A Nanobody Against the Ribosomal Protein bS16: A Worked Example

The target is the small ribosomal subunit protein bS16 from Chloroflexota, and the binder is a nanobody. Residues in both are numbered sequentially along the chains shown.

Target sequence: MMVKIRLRRVGAKKQPSYRIVVADAQSPRDGRFIEVIGFYNPRTEPETVMIREERALHWLSVGAQPTEAVRRLLKNWGTLARFERLKQGESLETLAAEAESVSDDTIEAAAVAEEELTEEIEEEEGEEVEGTEGTE

Starting nanobody sequence: QVQLVETGGGLVQPGGSLRLSCTASGFTIKDHIMTWYRQAPGKQRELVAVINPSGSRTNYTDSVRGRFTISRDNTKNMVYLQMNSLKPEDTAVYYCNVDIDDSWGQGTQVTVSS

Co-folded model of the target and the binder:
Amino acid sequence: MMVKIRLRRVGAKKQPSYRIVVADAQSPRDGRFIEVIGFYNPRTEPETVMIREERALHWLSVGAQPTEAVRRLLKNWGTLARFERLKQGESLETLAAEAESVSDDTIEAAAVAEEELTEEIEEEEGEEVEGTEGTE
Amino acid sequence: QVQLVETGGGLVQPGGSLRLSCTASGFTIKDHIMTWYRQAPGKQRELVAVINPSGSRTNYTDSVRGRFTISRDNTKNMVYLQMNSLKPEDTAVYYCNVDIDDSWGQGTQVTVSS
Repeated sequence: MMVKIRLRRVGAKKQPSYRIVVADAQSPRDGRFIEVIGFYNPRTEPETVMIREERALHWLSVGAQPTEAVRRLLKNWGTLARFERLKQGESLETLAAEAESVSDDTIEAAAVAEEELTEEIEEEEGEEVEGTEGTE
Repeated sequence: QVQLVETGGGLVQPGGSLRLSCTASGFTIKDHIMTWYRQAPGKQRELVAVINPSGSRTNYTDSVRGRFTISRDNTKNMVYLQMNSLKPEDTAVYYCNVDIDDSWGQGTQVTVSS
């Protein structure tokens, strides 16, 4: 089964906020999801990112594919670097505890210095932003 | 099964305060992101506040930032919303929600009026 990690909108069109969700790749963008592993608000300064790090690392380890937008969030949060350390044998518990000490300033500094590798791998739209008019 | 019960709503004058509580059962909240939403008559449900599992990170919609405070007590399996400096536009039914599924409780009515 192909599993993706993508953004699902939960805020108003002019105040977008997102859940970071794990879903089957064939599920509709606003349809069923397997698990919520985070929250993202791009409109705050600094932007607000919440990652359930143990769950994020787990899904990455079983082959879930983040969209470009989610990959950038995970990279800036340090999750992708911790995933490499997980593959090298460090314990999930230790790595997840490390993420609890990440500061917003650390996240912003990494984001400013970062260049995103855009790729053909993400076949869905990199941004999964939907209008909220008429949504239930 | 997952259940969320909101309490603490009521009628209050502008400038007043209320504290909402959300009691969770059928699961433990300690590993979950918890959210407050509200819905005014004739309007779409909107996000109000969100809190991460440890309580170390919170976020608020613009209209309530600085007036509302979300908190949690994982040992009591409860989430709270302290609402200060209430305005008539805060009048709504308030709902607690969890990142497990799309289940909703009945909510608690908050009315801010003279």

Every structure and every binding effect described here was calculated by a model; none was measured in a laboratory.

Trial 1 combined three swaps in the starting nanobody, the first parent sequence: H32K/I33D/R57T. In the parent, binder His32 made only slight contact with target Arg52, and binder Ile33 lay against target Gly38 and Arg52. Binder Arg57 did more: it lay against target Met50 and Trp77, hydrogen-bonded to the backbone of target Val102 and formed a salt bridge with target Asp104. The combination is computed to be strongly unfavorable, and the parent sequence stayed as it was. The model could not place the variant reliably, so no new contacts can be described. Thr57 is short and uncharged, so it could not have replaced the salt bridge to Asp104, but the trial does not separate the three swaps.

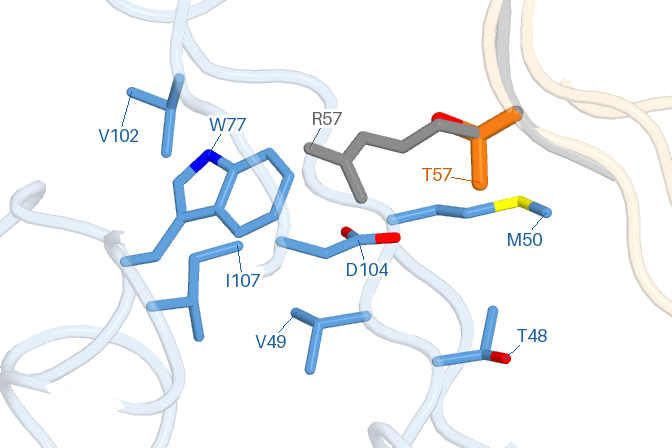
Close-up of R57T laid onto the earlier design's pose, with the old side chain gray, the new one orange and target residues, including Met50, Trp77 and Asp104, blue. Throughout, dashed lines are the polar contacts of just the one model drawn; only those that persist from model to model count as bonds in the text.

Trial 2 made one swap, N59S. Binder Asn59 lay against target Phe39, Asn41 and Thr48, and hydrogen-bonded to Asn41 and Thr48. The swap is predicted to boost binding, and N59S was carried forward into a new parent sequence. Ser59 kept contact only with Thr48, including a hydrogen bond. Elsewhere, the side chain of binder Arg57 gained a hydrogen bond to the backbone of target Val49, while binder Ser54 lost its hydrogen bond to target Glu100. The smaller serine may have let Arg57 settle better, though the contact list alone does not explain the gain.

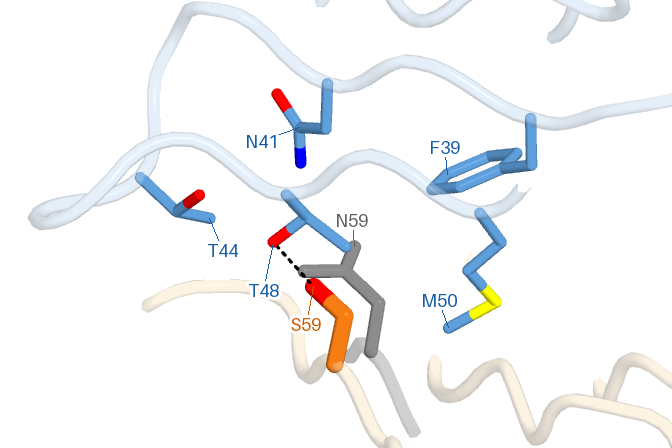
Close-up of N59S, with target Phe39, Asn41 and Thr48 among the residues drawn.

Trial 3 made the swap D31Y. Binder Asp31 met the target through its backbone, which hydrogen-bonded to target Arg52. The swap is predicted to be tolerated, with essentially no change in affinity, and it was not carried forward. Tyr31 kept the same backbone bond, which plausibly explains why the change of side chain mattered so little. Around it, binder Asp99 exchanged its salt bridge with Arg52 for contact with target Arg19, and binder Tyr37 took over a hydrogen bond to Arg19 that Asn97 had made.

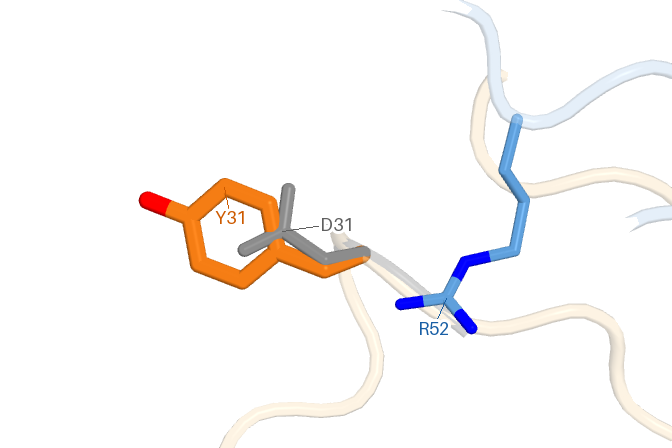
Close-up of D31Y, with the old binder laid onto the new pose and target Arg52 drawn.

Trial 4 joined D31T/I33D/N52G. The parent used the backbone of binder Asp31 to bond to target Arg52, binder Ile33 to cover target Gly38, Met50 and Arg52, and binder Asn52 to touch Met50. Predicted affinity decreases sharply, and none of the three swaps was kept. The variant had no dependable modelled position. Asp33 puts a charge where a greasy side chain had met Met50, a likely handicap, but its share of the loss cannot be isolated.

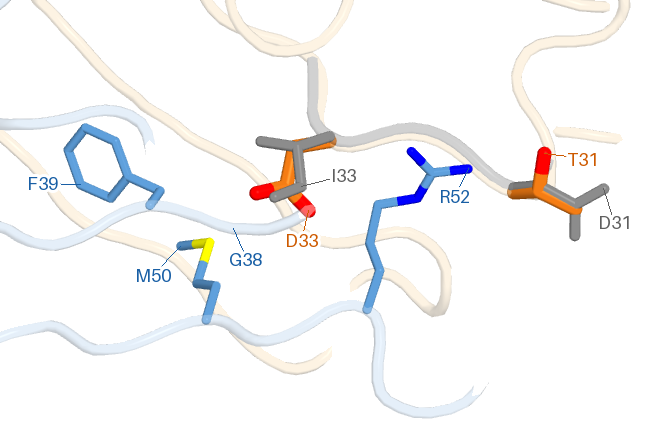
Close-up of I33D and D31T laid onto the earlier design's pose, with target Gly38, Met50 and Arg52 among the residues drawn.

Trial 5 paired D99W/D102Q. Binder Asp99 lay against target Val36 and formed a salt bridge with target Arg52, while binder Asp102 formed one with target Arg19. The pair is predicted to be severely damaging, and the parent sequence was unchanged. No trustworthy pose emerged. Two negative charges facing target arginines were removed together with nothing to replace them, which may be the cause, although bulky Trp99 could also have contributed.

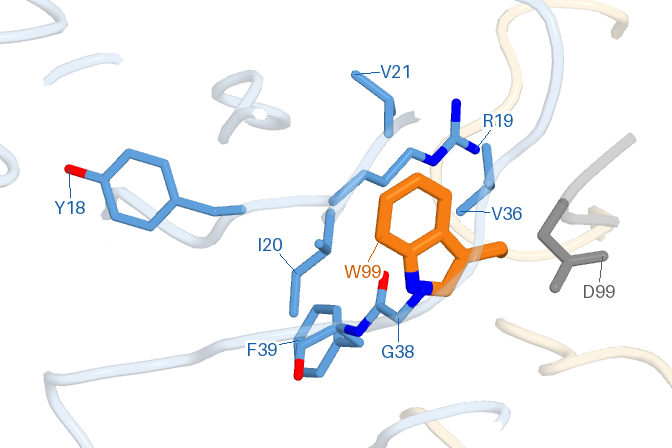
Close-up of D99W laid onto the earlier design's pose, with target Arg19, Val36 and Phe39 among the residues drawn.

Trial 6 brought together R57Q/N97T/D102F. Binder Arg57 now lay against target Trp77 and hydrogen-bonded to the backbone of Val49. Binder Asn97 hydrogen-bonded to target Arg19, and binder Asp102 formed a salt bridge with the same arginine. The combination is computed to be highly unfavorable and was dropped. The model again settled on no clear arrangement. The swaps removed one positive and one negative charge from the binder's contact surface, a plausible reason for the loss, but the trial cannot apportion it.

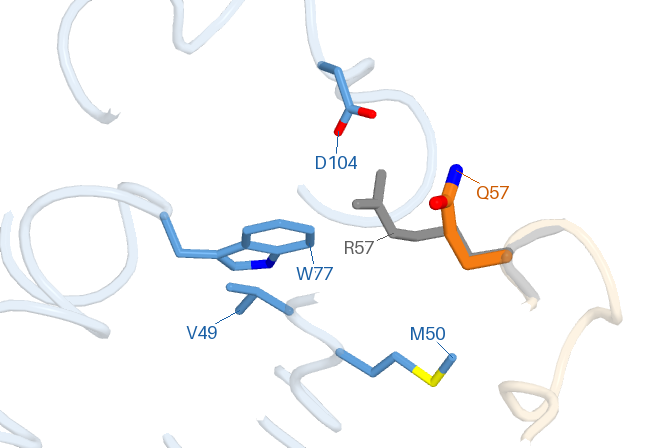
Close-up of R57Q laid onto the earlier design's pose, with target Val49, Met50, Trp77 and Asp104 drawn.

Trial 7 made the single swap H32D. Binder His32 had only a light touch on target Arg52. The swap is predicted to diminish binding, a plain loss though not a collapse, and the parent sequence stood. Asp32 did form a salt bridge with Arg52, but binder Asp99 lost its own salt bridge with that residue, and binder Asn97 lost its hydrogen bond to target Arg19. The new charge pair seems to have replaced an existing one rather than added to it.

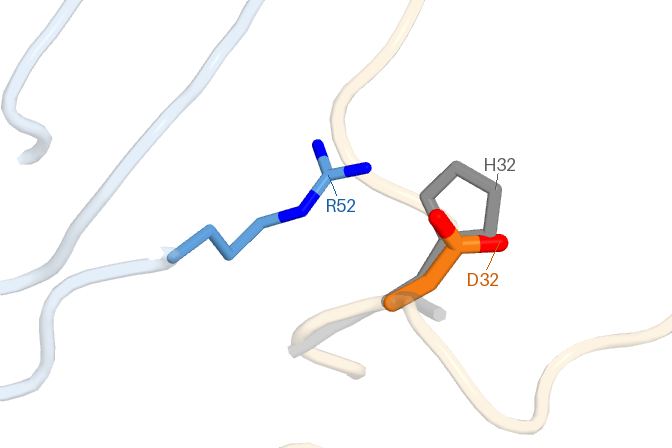
Close-up of H32D, with target Arg52 drawn.

Trial 8 combined S59N/D99N, the first swap restoring the starting residue at position 59. Binder Ser59 touched and hydrogen-bonded to target Thr48; binder Asp99 lay against target Val36 and formed a salt bridge with target Arg52. Predicted affinity decreases greatly, and neither swap was kept. No pose could be relied on. Asn99 is polar but uncharged, so it could not have kept the salt bridge. That may have contributed, though the two swaps were not separated.

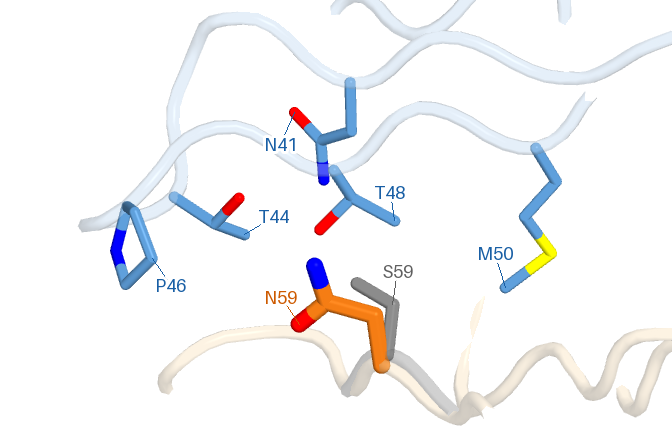
Close-up of S59N laid onto the earlier design's pose, with target Asn41, Thr48 and Met50 among the residues drawn.

Trial 9 made one swap, I33E. Binder Ile33 lay against target Gly38, Met50 and Arg52. Alone, this swap is predicted to be severely damaging, and Ile33 stayed. The modelled complex lost its well-defined pose. A charged side chain is probably a poor replacement for a greasy one beside Met50, even with Arg52 close by.

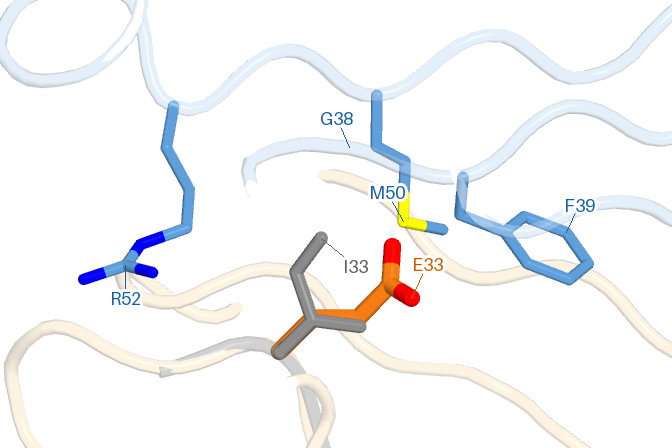
Close-up of I33E laid onto the earlier design's pose, with target Gly38, Phe39, Met50 and Arg52 drawn.

Trial 10 joined H32Y/S54N/N97E. Binder His32 lightly touched target Arg52, binder Ser54 had no lasting contact, and binder Asn97 hydrogen-bonded to target Arg19. Together the swaps are predicted to be advantageous, and all three entered the new parent sequence. Tyr32 lay against Arg52, Asn54 came just within reach of target Glu100, and Glu97 formed a salt bridge with Arg19. The backbone of binder Asp62 also gained a hydrogen bond to target Gln15, while the salt bridge between binder Asp99 and Arg52 was lost. Glutamate's negative charge suits Arg19, but the gain belongs to the trio.

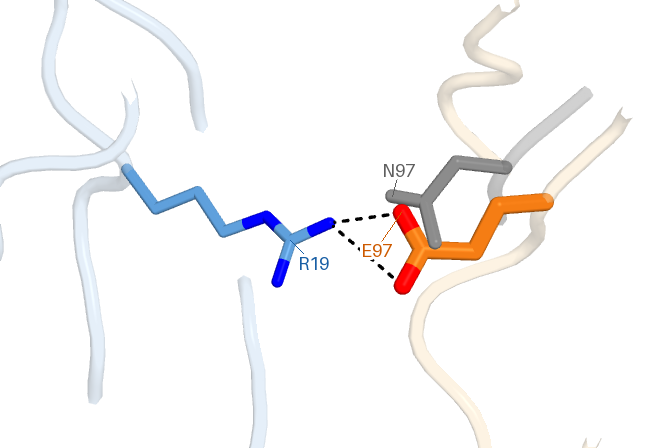
Close-up of N97E, with target Arg19 drawn.

Trial 11 paired I33L/R57K. Binder Ile33 covered target Gly38, Met50 and Arg52, while binder Arg57 lay against target Met50 and Trp77 and formed a salt bridge with target Asp104. The pair is computed to be very unfavorable, and the parent sequence remained. Yet Leu33 kept the contacts of Ile33, and Lys57 kept those of Arg57 while also hydrogen-bonding to the backbone of Val49. The contacts therefore do not explain the loss.

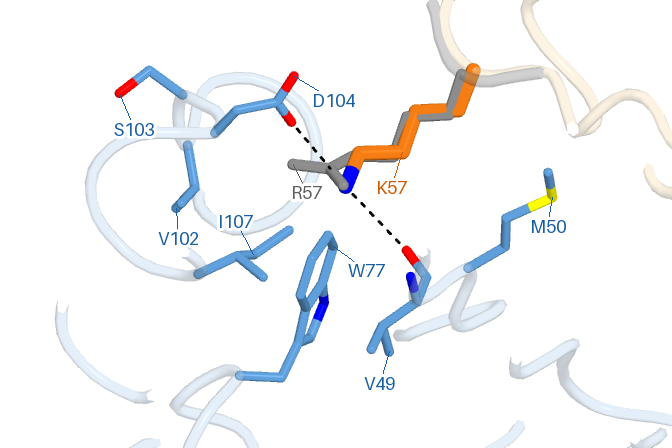
Close-up of R57K, with target Val49, Met50, Trp77 and Asp104 among the residues drawn.

Trial 12 combined I51V/D99G. Binder Ile51 grazed target Met50, while binder Asp99 formed a salt bridge with target Arg19 and lay against target Val36. The pair is predicted to boost binding, and both swaps were carried forward. Val51 still grazed Met50, and Gly99 made only light contact with Arg19, Phe33 and Val36. Binder Tyr37 lost its hydrogen bond to Arg19. With Glu97 already offering Arg19 a negative charge, Asp99 may have become dispensable, though the trial does not show which swap helped.

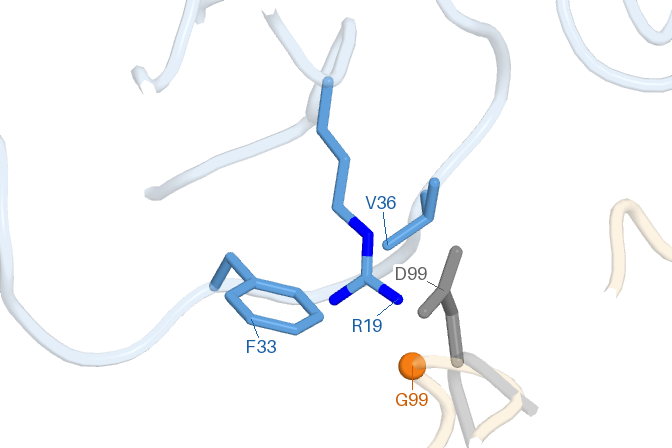
Close-up of D99G, with target Arg19, Phe33 and Val36 drawn.

Trial 13 made the swap E97N, restoring the starting residue. Binder Glu97 formed a salt bridge with target Arg19. Predicted affinity decreases markedly, and Glu97 was kept. No firm pose was found. Asparagine had served here while Asp99 was present; with Gly99 in its place, losing Glu97 probably left Arg19 without a charged partner.

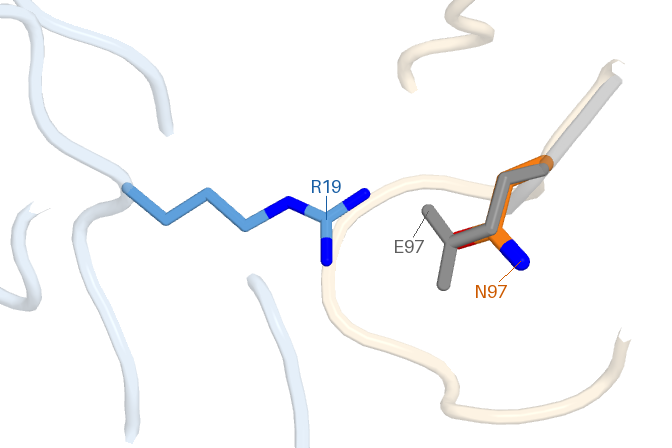
Close-up of E97N laid onto the earlier design's pose, with target Arg19 drawn.

Trial 14 made the swap V51F. Binder Val51 only grazed target Met50. The swap is predicted to be severely damaging and was not kept. The model gave no credible placement. Phenylalanine is much larger than valine, so crowding is a reasonable suspicion.

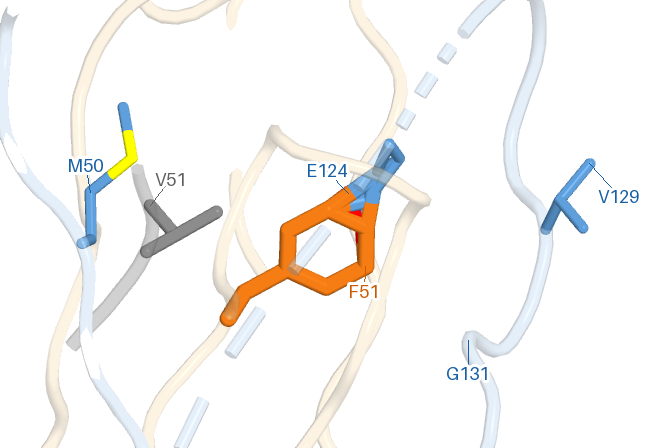
Close-up of V51F, with target Met50, Glu124, Val129 and Gly131 drawn.

Trial 15 paired V51I/E97N, both returns to starting residues. Binder Val51 grazed target Met50, and binder Glu97 held its salt bridge with target Arg19. The pair is computed to be strongly unfavorable, leaving the parent sequence intact. Its pose was uncertain. E97N had been similarly damaging alone, so the lost charge is probably enough to account for the result; the effect of V51I remains unknown.

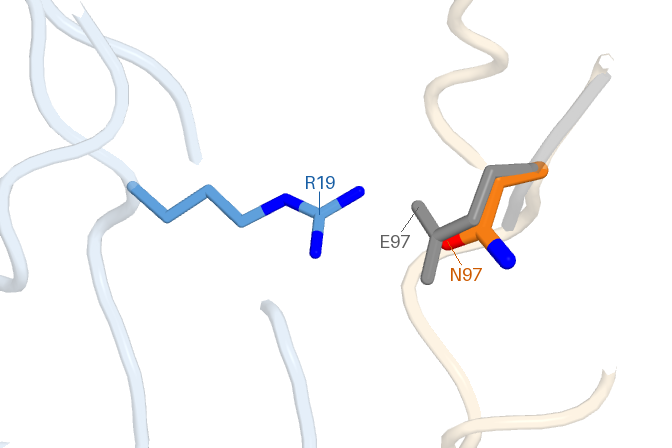
Close-up of E97N, from the pair V51I/E97N, laid onto the earlier design's pose with target Arg19 drawn.

Trial 16 made the swap P53D. Binder Pro53 made slight contact with target Arg52. The swap is predicted to be highly damaging, and Pro53 stayed. No convincing pose was obtained. An acid near an arginine might look promising, so charge does not explain the result; losing proline's rigidity may matter, but the contacts cannot confirm it.

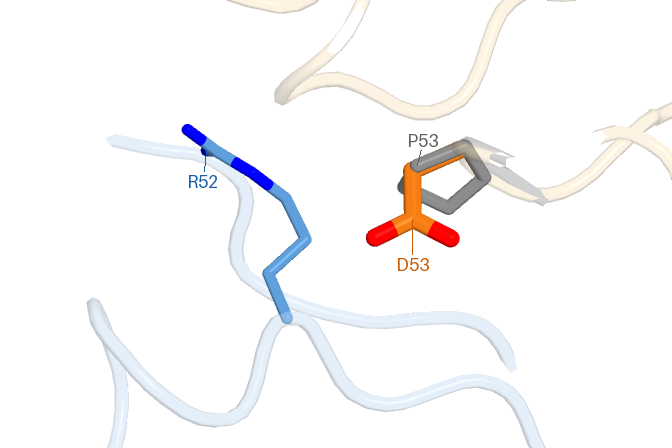
Close-up of P53D laid onto the earlier design's pose, with target Arg52 drawn.

Trial 17 made the swap R57S. Binder Arg57 lay against target Met50 and Trp77, hydrogen-bonded through its side chain to the backbone of Val49 and formed a salt bridge with target Asp104. This single swap is predicted to diminish binding severely, and it was rejected. The variant could not be positioned with confidence. Serine is too short and has no charge to replace what arginine did, which probably accounts for the loss.

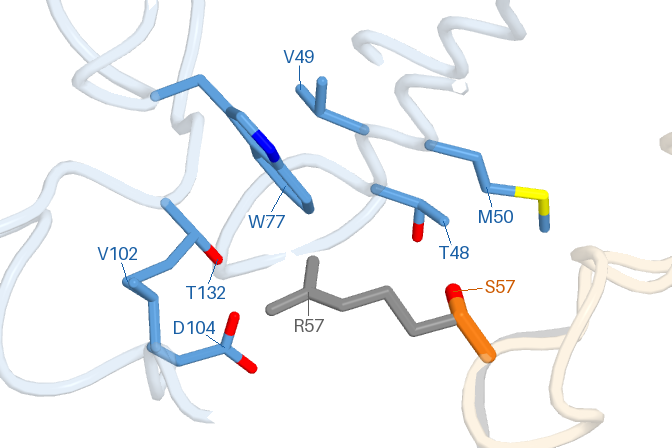
Close-up of R57S laid onto the earlier design's pose, with target Val49, Met50, Trp77 and Asp104 among the residues drawn.

Trial 18 paired R57M/D102I. Binder Arg57 made the same contacts as before, while binder Asp102 no longer had a lasting target contact. The pair is computed to be very unfavorable, and neither swap was kept. The pose was again unresolved. Methionine is long and greasy but cannot form a salt bridge with target Asp104, a likely weakness, although D102I may have added to the loss.

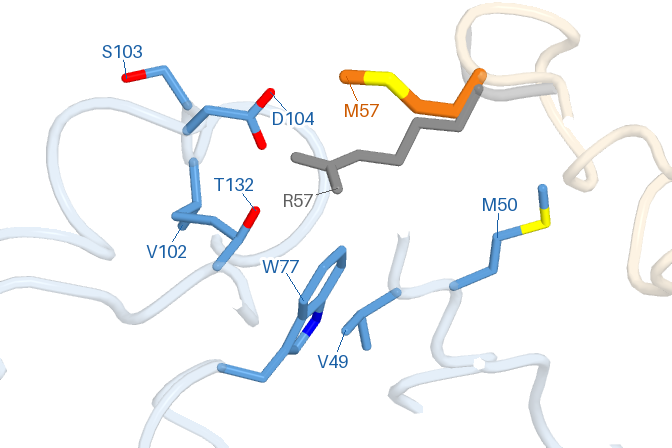
Close-up of R57M laid onto the earlier design's pose, with target Met50, Trp77 and Asp104 among the residues drawn.

The overall best was the parent sequence set in Trial 12. It carries N59S, H32Y, S54N, N97E, I51V and D99G, and its predicted affinity is far better than that of the starting nanobody.

Final nanobody sequence: QVQLVETGGGLVQPGGSLRLSCTASGFTIKDYIMTWYRQAPGKQRELVAVVNPNGSRTSYTDSVRGRFTISRDNTKNMVYLQMNSLKPEDTAVYYCEVGIDDSWGQGTQVTVSS

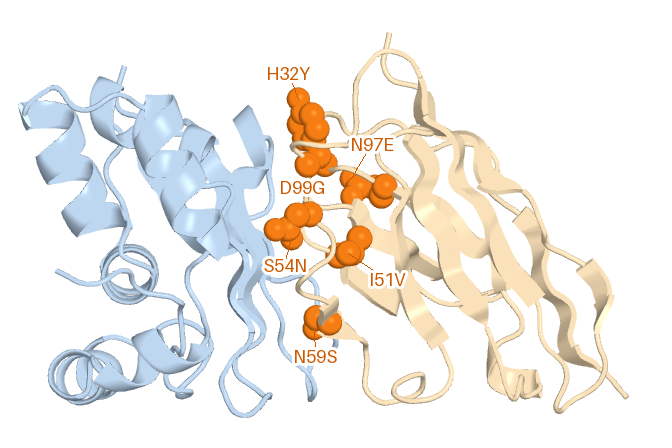
The whole final complex, with the target pale blue, the binder pale orange and the side chains that differ from the start shown as orange spheres.

For this target, the predictions favor a binder with arginine at position 57, where one side chain can reach Met50, Trp77, the backbone of Val49 and Asp104. Serine alone was damaging there, and every other replacement failed in company, even lysine. Position 33 favors isoleucine against Gly38, Met50 and Arg52; an acid should be avoided, while leucine remains unresolved. Position 97 favors glutamate facing Arg19, particularly when position 99 is glycine.

Near Arg52, the predictions favor tyrosine at position 32 as part of a successful trio, and disfavor aspartate at 32 or 53. Opposite charge alone is thus a poor guide here. Position 31 contributes through its backbone and tolerated tyrosine. Small residues are favored at 59, where serine helped alone, and at 51, where valine came within a successful pair and phenylalanine was damaging. Glycine at 99 has support only from that same pair. Asp62, which forms a salt bridge with target Arg43, and Thr61, which hydrogen-bonds to target Gln15, were never varied; keeping them is the cautious choice.